# A minibinder at the helix and strand surface of BolA

The target is the bacterial DNA-binding transcriptional regulator BolA: MSEGTVAAEIRRRLEDAFAPQRLEIVDESERHRGHAGWREGGETHFSLLIVSAAFEGVSRIERQRRIHGLLADLLAGRVHALSVRALTPEEAARAGI

The starting design is a minibinder of 66 residues: QLSPNVIAKNVKNEELLRKAAEAAAKTGKRMVAEEAVPGHLFVYDPKDEDKDHLFIDADGEVELLQ

This is the structural model for those sequences.
Amino acid sequence: MSEGTVAAEIRRRLEDAFAPQRLEIVDESERHRGHAGWREGGETHFSLLIVSAAFEGVSRIERQRRIHGLLADLLAGRVHALSVRALTPEEAARAGI
Amino acid sequence: QLSPNVIAKNVKNEELLRKAAEAAAKTGKRMVAEEAVPGHLFVYDPKDEDKDHLFIDADGEVELLQ
Repeated sequence: MSEGTVAAEIRRRLEDAFAPQRLEIVDESERHRGHAGWREGGETHFSLLIVSAAFEGVSRIERQRRIHGLLADLLAGRVHALSVRALTPEEAARAGI
Repeated sequence: QLSPNVIAKNVKNEELLRKAAEAAAKTGKRMVAEEAVPGHLFVYDPKDEDKDHLFIDADGEVELLQ
């Protein structure tokens, strides 16, 4: 079983940009069946957990700006919603993840 | 038509901005609504960008970002 095409591209971009210690990408499209933006075939709603030292000294809102900016074309196309949790390794350890 | 609790920054989607104003009013704080990419808003306290903030997606769904 492989990731869908959009999930794989998200992974590639985030790995290239942030060299994350941890990167979890979950297609949550089925939880949004019947809502605006839902489309057959999935890959319309994603949750991301990304842990990277690259976020040290970067405000939480600025992390969101960078990630959404990096994925802007996908968000203008098939990806309707993106929920991102972006943490430093220290923050992740403190939260028990 | 902005509420006194929300200042728009690069927001072109008026419907999402209205939803941002409603969400900010519930907090009682003065907040900034910023369109990070078209159709997706961040709503945050400009005095503390390291705190939790609200995200409003293309559906108008409000989510607390941490």

The site joins a BolA helix, carrying R60, I61, Q64, R65 and H68, to a strand running from A81 to V84, with A72, L75 and H80 in the intervening stretch. The binder presents a sheet to this surface and reaches the start of the helix with a loop. All structures and binding effects described here are predicted by computation, and none is measured. Each mutant is made from the best design so far, the incumbent, and compared with it.

## The helix face and the neighboring strand

The predicted effect of F42T is unfavorable for binding. In the binder's third strand, F42 lies against BolA I61, Q64, R65 and H68. Threonine is much smaller and partly polar, so it probably cannot cover this stretch of helix as the ring does. The mutant cannot be placed reliably on the target, which leaves its contacts unknown, and the starting design remains the incumbent.

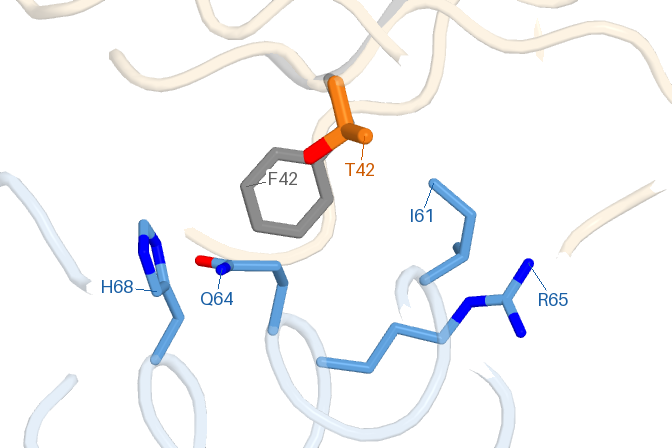
F42T is shown beside BolA I61, Q64, R65 and H68, with the old side chain in gray, the new one in orange and target residues in blue. These views use one predicted model apiece and draw its polar contacts as dashes; the text follows the consensus of the predictions, so the two can differ.

Computed against the incumbent, F55Y/D57R comes out positive for binding. Both mutations lie in the binder's fourth strand. F55 rests on BolA H68; tyrosine keeps that contact, extends to L82 and S83, and forms a hydrogen bond with the L82 backbone. Binder position 57 meets BolA A81 as either aspartate or arginine, while binder F42 loses contact with the target's R65.

The added hydroxyl is an attractive explanation, since it lets a ring seated on the helix also engage a polar group of the strand. The mutations arrive together, however, and the charge reversal may contribute too. Both are carried forward.

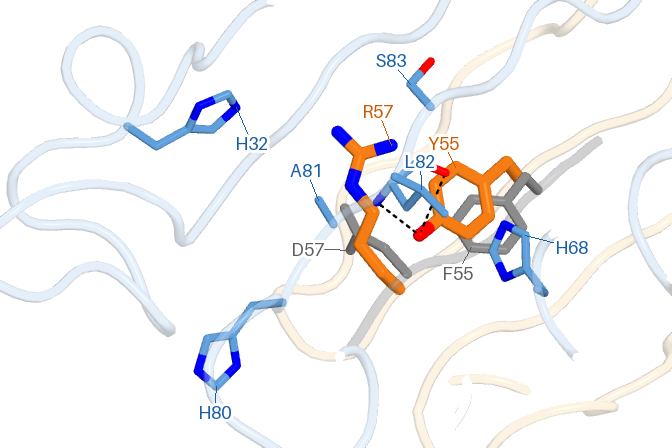
F55Y/D57R is shown with BolA H32, H68, H80, A81, L82 and S83.

## The binder's tail and turns

The bottom line on Q66E is that predicted binding is essentially unaffected. The binder's last residue hydrogen bonds to BolA R60 through its backbone, which glutamine and glutamate can both do. Although an acid near an arginine might be expected to help, no salt bridge appears, and Q66 stays.

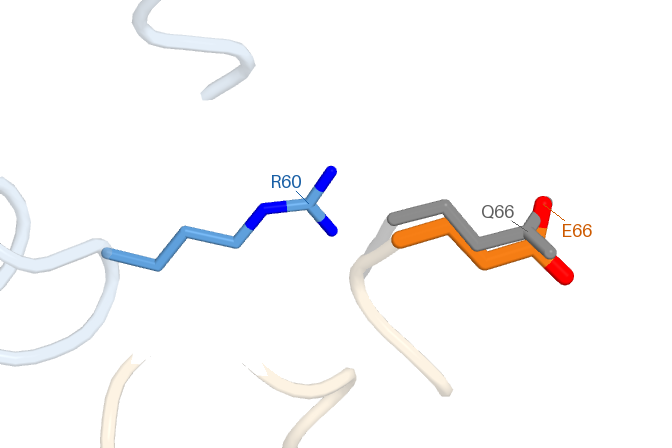
Q66E is shown next to BolA R60.

For G39N, the modelled effect is favorable for binding. Neither glycine nor asparagine makes a lasting target contact from this loop between the binder's second and third strands. The gains are elsewhere: binder A58 settles against BolA H80 with a hydrogen bond between their backbones, and binder D59 hydrogen bonds to BolA H45. Asparagine may alter the turn and hence the seating of the sheet, but the contacts do not establish how. This mutant becomes the incumbent.

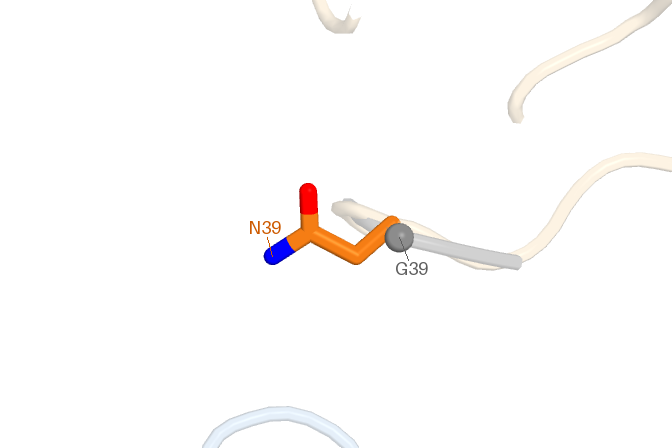
G39N is shown in its binder loop, with no target residue close enough to be drawn.

Set against the incumbent, D59Q/E63Y is computed to be strongly negative for binding. In the binder's last turn, D59 hydrogen bonds to BolA H45, whereas glutamine leans on H80. In the fifth strand, binder E63 hydrogen bonds to BolA S83, whereas tyrosine lies against A81. Binder F42 gains contact with the helix, but binder E34, H40 and E49 all give up interactions.

The larger side chains may fit poorly, or the bond to S83 may be missed. Neither mutation can be blamed alone, and both are dropped.

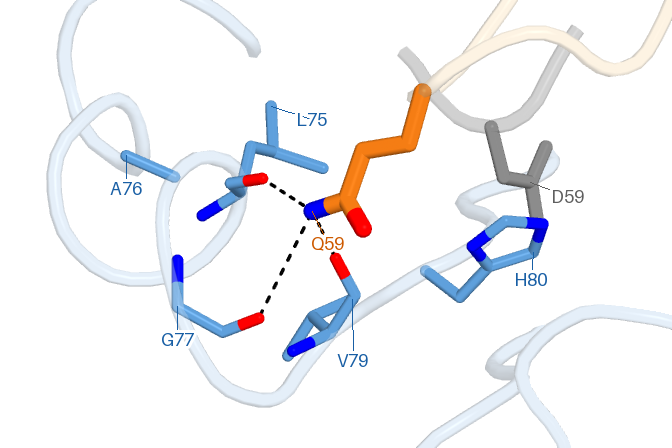
D59Q is shown with BolA L75, A76, G77, V79 and H80, the old binder being laid onto the new pose.

## Across the binder's sheet

The verdict on V37G is much poorer predicted binding. From the binder's second strand, V37 fits among BolA H68, A72 and L75, and glycine keeps no stable contact there. Nearby, binder P38 reaches BolA A76 and binder H40 leaves L75 while bonding to the H80 backbone; binder Y55 also stops packing against the target's L82. The likely cost is an uncovered nonpolar patch, perhaps compounded by glycine's weak tendency to form strands. Valine is retained.

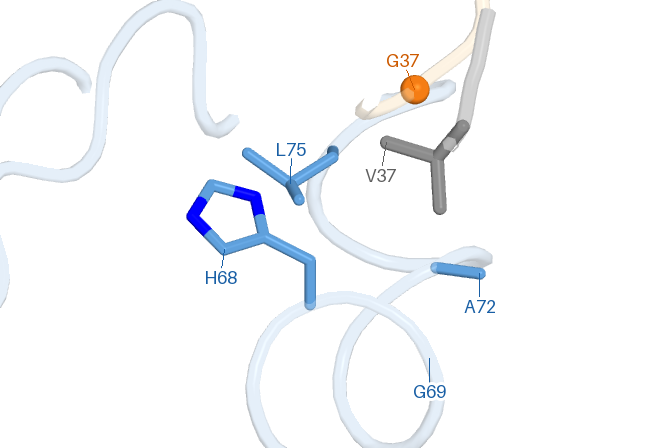
V37G is shown facing BolA H68, G69, A72 and L75.

The expected effect of R57Y is strongly unfavorable for binding. Both side chains lie against BolA A81, so the local contact does not explain the result. Farther away, binder H40 parts from BolA L75 and H80, and binder E34 loses its packing against R65, although binder F42 and L65 gain contacts on the helix. A rigid ring may shift the sheet where a flexible arginine can adapt. The incumbent keeps R57.

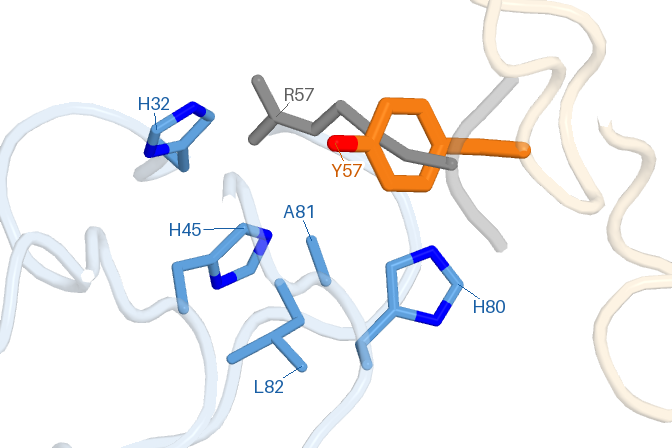
R57Y is shown among BolA H32, H45, H80, A81 and L82.

Compared with the incumbent, E34D gives a strongly negative computed outcome for binding. In the binder's second strand, E34 lies along BolA R65 and forms a salt bridge with it. Aspartate preserves the charge but is shorter by a methylene group, which suggests that reach matters. That remains an inference, because the mutant yields no dependable model of the complex. It is not kept.

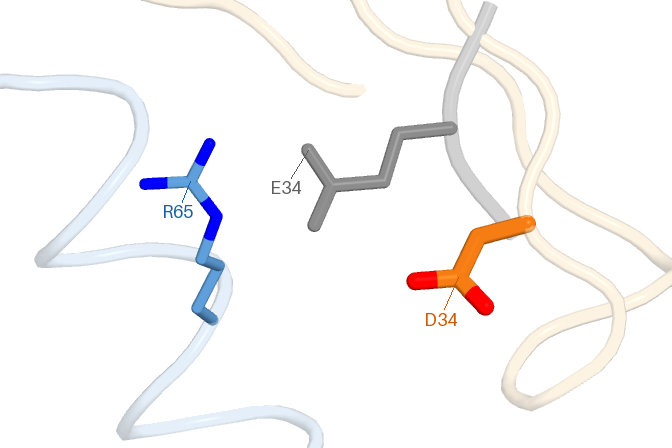
E34D is shown near BolA R65, with the mutant laid onto the earlier design's pose.

L65I comes down to improved binding in the prediction. Leucine, in the binder's fifth strand, only grazes BolA Q64, S83 and V84. With isoleucine, the backbone at this position hydrogen bonds to BolA R60, while binder H53 loses its packing against that arginine. Side chains branched at the beta carbon favor extended strands, so isoleucine may help by positioning the main chain. L65I joins F55Y, D57R and G39N in the incumbent.

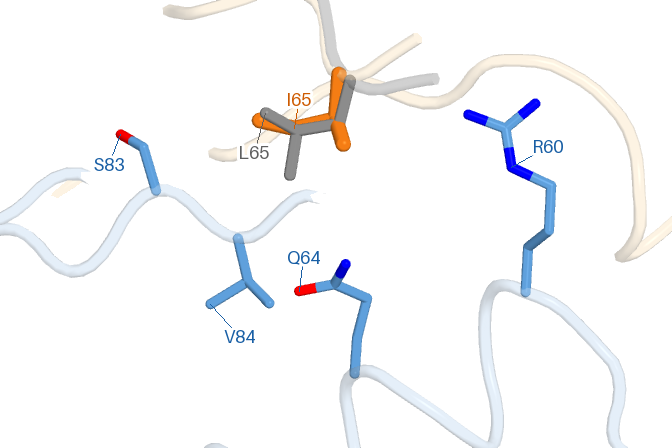
L65I is shown with BolA R60, Q64, S83 and V84.

## Around BolA H68 and the rim of the site

For Y55L/R57L, the predicted effect is strongly unfavorable for binding. Binder Y55 spans BolA H68, L82 and S83 and bonds to the L82 backbone, but leucine merely brushes H68 and L82. Binder R57, which in this incumbent also hydrogen bonds to BolA H32, gives way to a leucine that retains only the A81 contact. The backbone hydrogen bonds of binder A58 and I65 disappear as well.

Nonpolar bulk seems a poor substitute for these longer side chains with polar tips, though the share of each mutation is unknown. Neither is adopted.

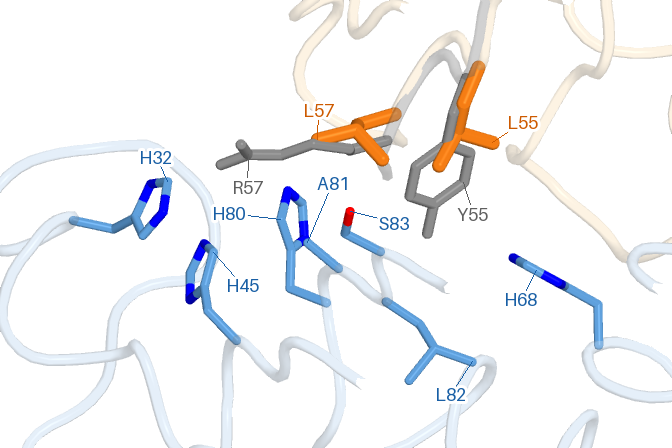
Y55L/R57L is shown with BolA H32, H45, H68, H80, A81, L82 and S83.

Modelled against the incumbent, K51G is about flat for binding. This binder loop position makes only glancing contact with BolA R60, with or without its side chain. Removing a positive charge near that arginine brings no clear benefit, even with binder F42 regaining contact with BolA I61. The incumbent is unchanged.

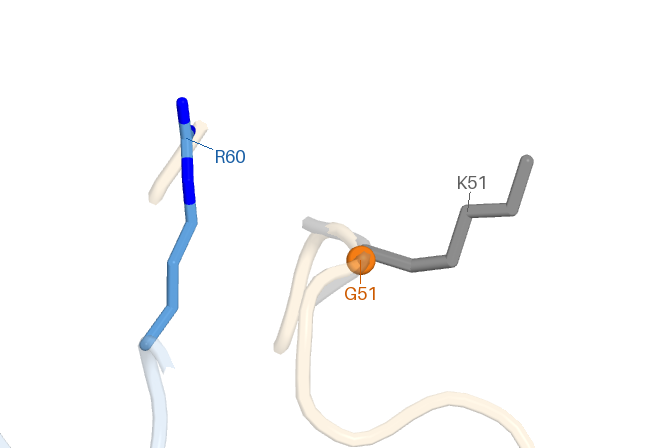
K51G is shown beside BolA R60.

The bottom line on V37S/Y55A is much poorer predicted binding. Serine at binder position 37 still touches BolA H68 and L75 and adds a hydrogen bond to H68, but loses valine's contact with A72. Alanine at binder position 55 holds none of tyrosine's contacts. Binder A36 and H40 move onto the target's H68, while the salt bridge from binder D52 to BolA R60 and the bond from binder R57 to BolA H32 are lost.

The new contacts apparently cannot repay these losses. The pair is discarded without showing whether serine alone would be tolerated.

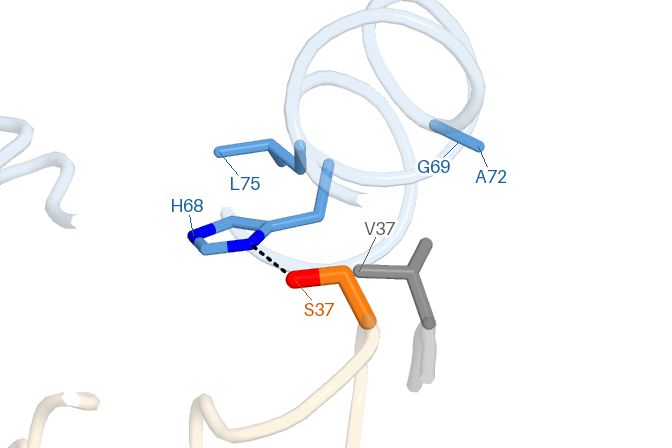
V37S is shown with BolA H68, G69, A72 and L75.

The computed effect of K51L/D59S is roughly neutral for binding. Leucine at binder position 51 hardly meets BolA R60, just like lysine. Binder D59 rests on BolA A36 and bonds to H45, whereas serine only grazes A36, and binder A58 loses its contacts with BolA H80. These rim interactions thus appear dispensable, unless the two mutations offset each other. The incumbent keeps K51 and D59.

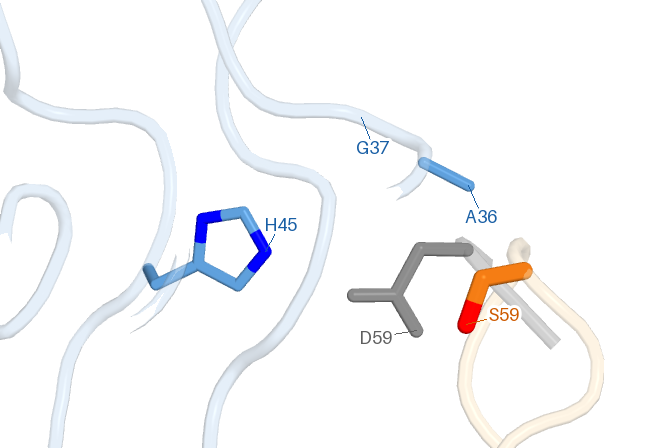
D59S is shown with BolA A36, G37 and H45.

Against the incumbent, Y55E is predicted to be strongly negative for binding. Glutamate only skims BolA Q64, H68 and L82, giving up both tyrosine's packing and its hydrogen bond. Binder R57 now bonds to the target's L82 backbone instead of H32, and binder V37 loses BolA L75. This single mutation isolates the importance of position 55, where a flexible, charged group probably cannot fill the space of a ring. Tyrosine stays.

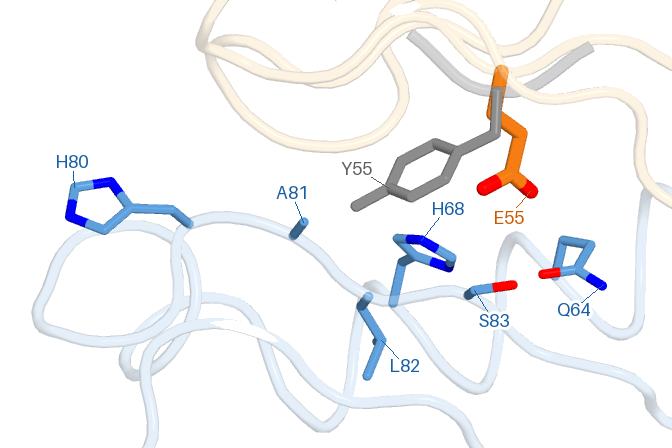
Y55E is shown with BolA Q64, H68, H80, A81, L82 and S83.

## The start of the BolA helix

H53F leaves modelled binding about where it is. In the binder's fourth strand, H53 lies against BolA I61 and Q64; phenylalanine keeps both contacts and adds R60. Either ring seems to provide adequate cover, with no evident need for histidine's polar atoms. The mutation is not carried forward.

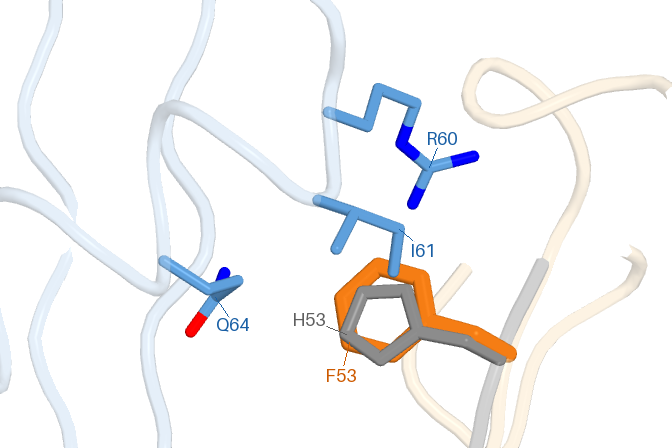
H53F is shown beside BolA R60, I61 and Q64.

For Y44S, the expected effect is unfavorable for binding. From the binder's third strand, Y44 touches BolA I61 and hydrogen bonds to R65. Serine keeps the I61 contact but loses the bond, and binder E34 stops packing against that same arginine. Binder F42 regains BolA I61, and binder K9 no longer sits near the like-charged R65, but these changes do not compensate. Tyrosine's length may help hold the arginine in place, and Y44 is retained.

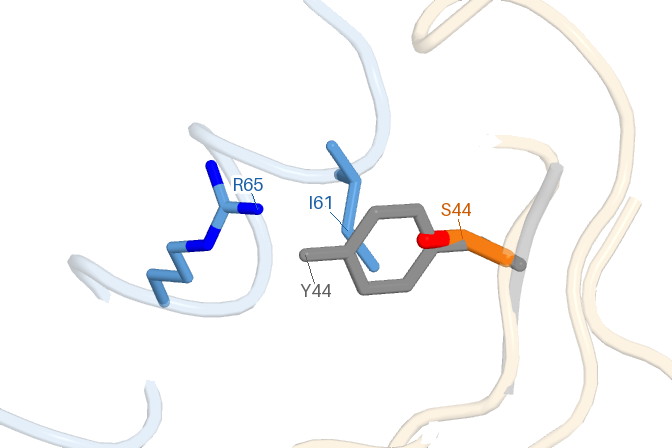
Y44S is shown with BolA I61 and R65.

## The whole interface

The best design overall carries G39N/F55Y/D57R/L65I and is predicted to bind far better than the start, with a confidently modelled interface: QLSPNVIAKNVKNEELLRKAAEAAAKTGKRMVAEEAVPNHLFVYDPKDEDKDHLYIRADGEVELIQ

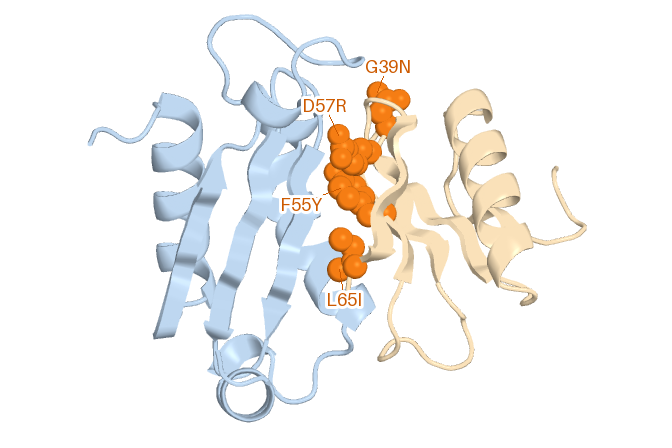
The final complex is shown with BolA in pale blue, the binder in pale orange and the side chains that differ from the start as orange spheres.

The predictions favor a binder that covers the BolA helix and reaches across to the adjacent strand. Around the target's H68, they favor a nonpolar valine at binder position 37, an aromatic ring at 42 and a tyrosine at 55, whose hydroxyl can meet the BolA L82 backbone. At the target's R65, they favor polar groups with sufficient reach, supplied by binder E34 and Y44. Arginine suits binder position 57, over BolA A81, while binder N39 and I65 probably help through backbone shape.

Predicted binding tolerates the changes tried at binder positions 51, 53 and 66, and D59S when paired with K51L. The predictions argue against shrinking the side chains at 34, 37, 42 or 44, removing the ring at 55, placing tyrosine at 57, or combining D59Q with E63Y.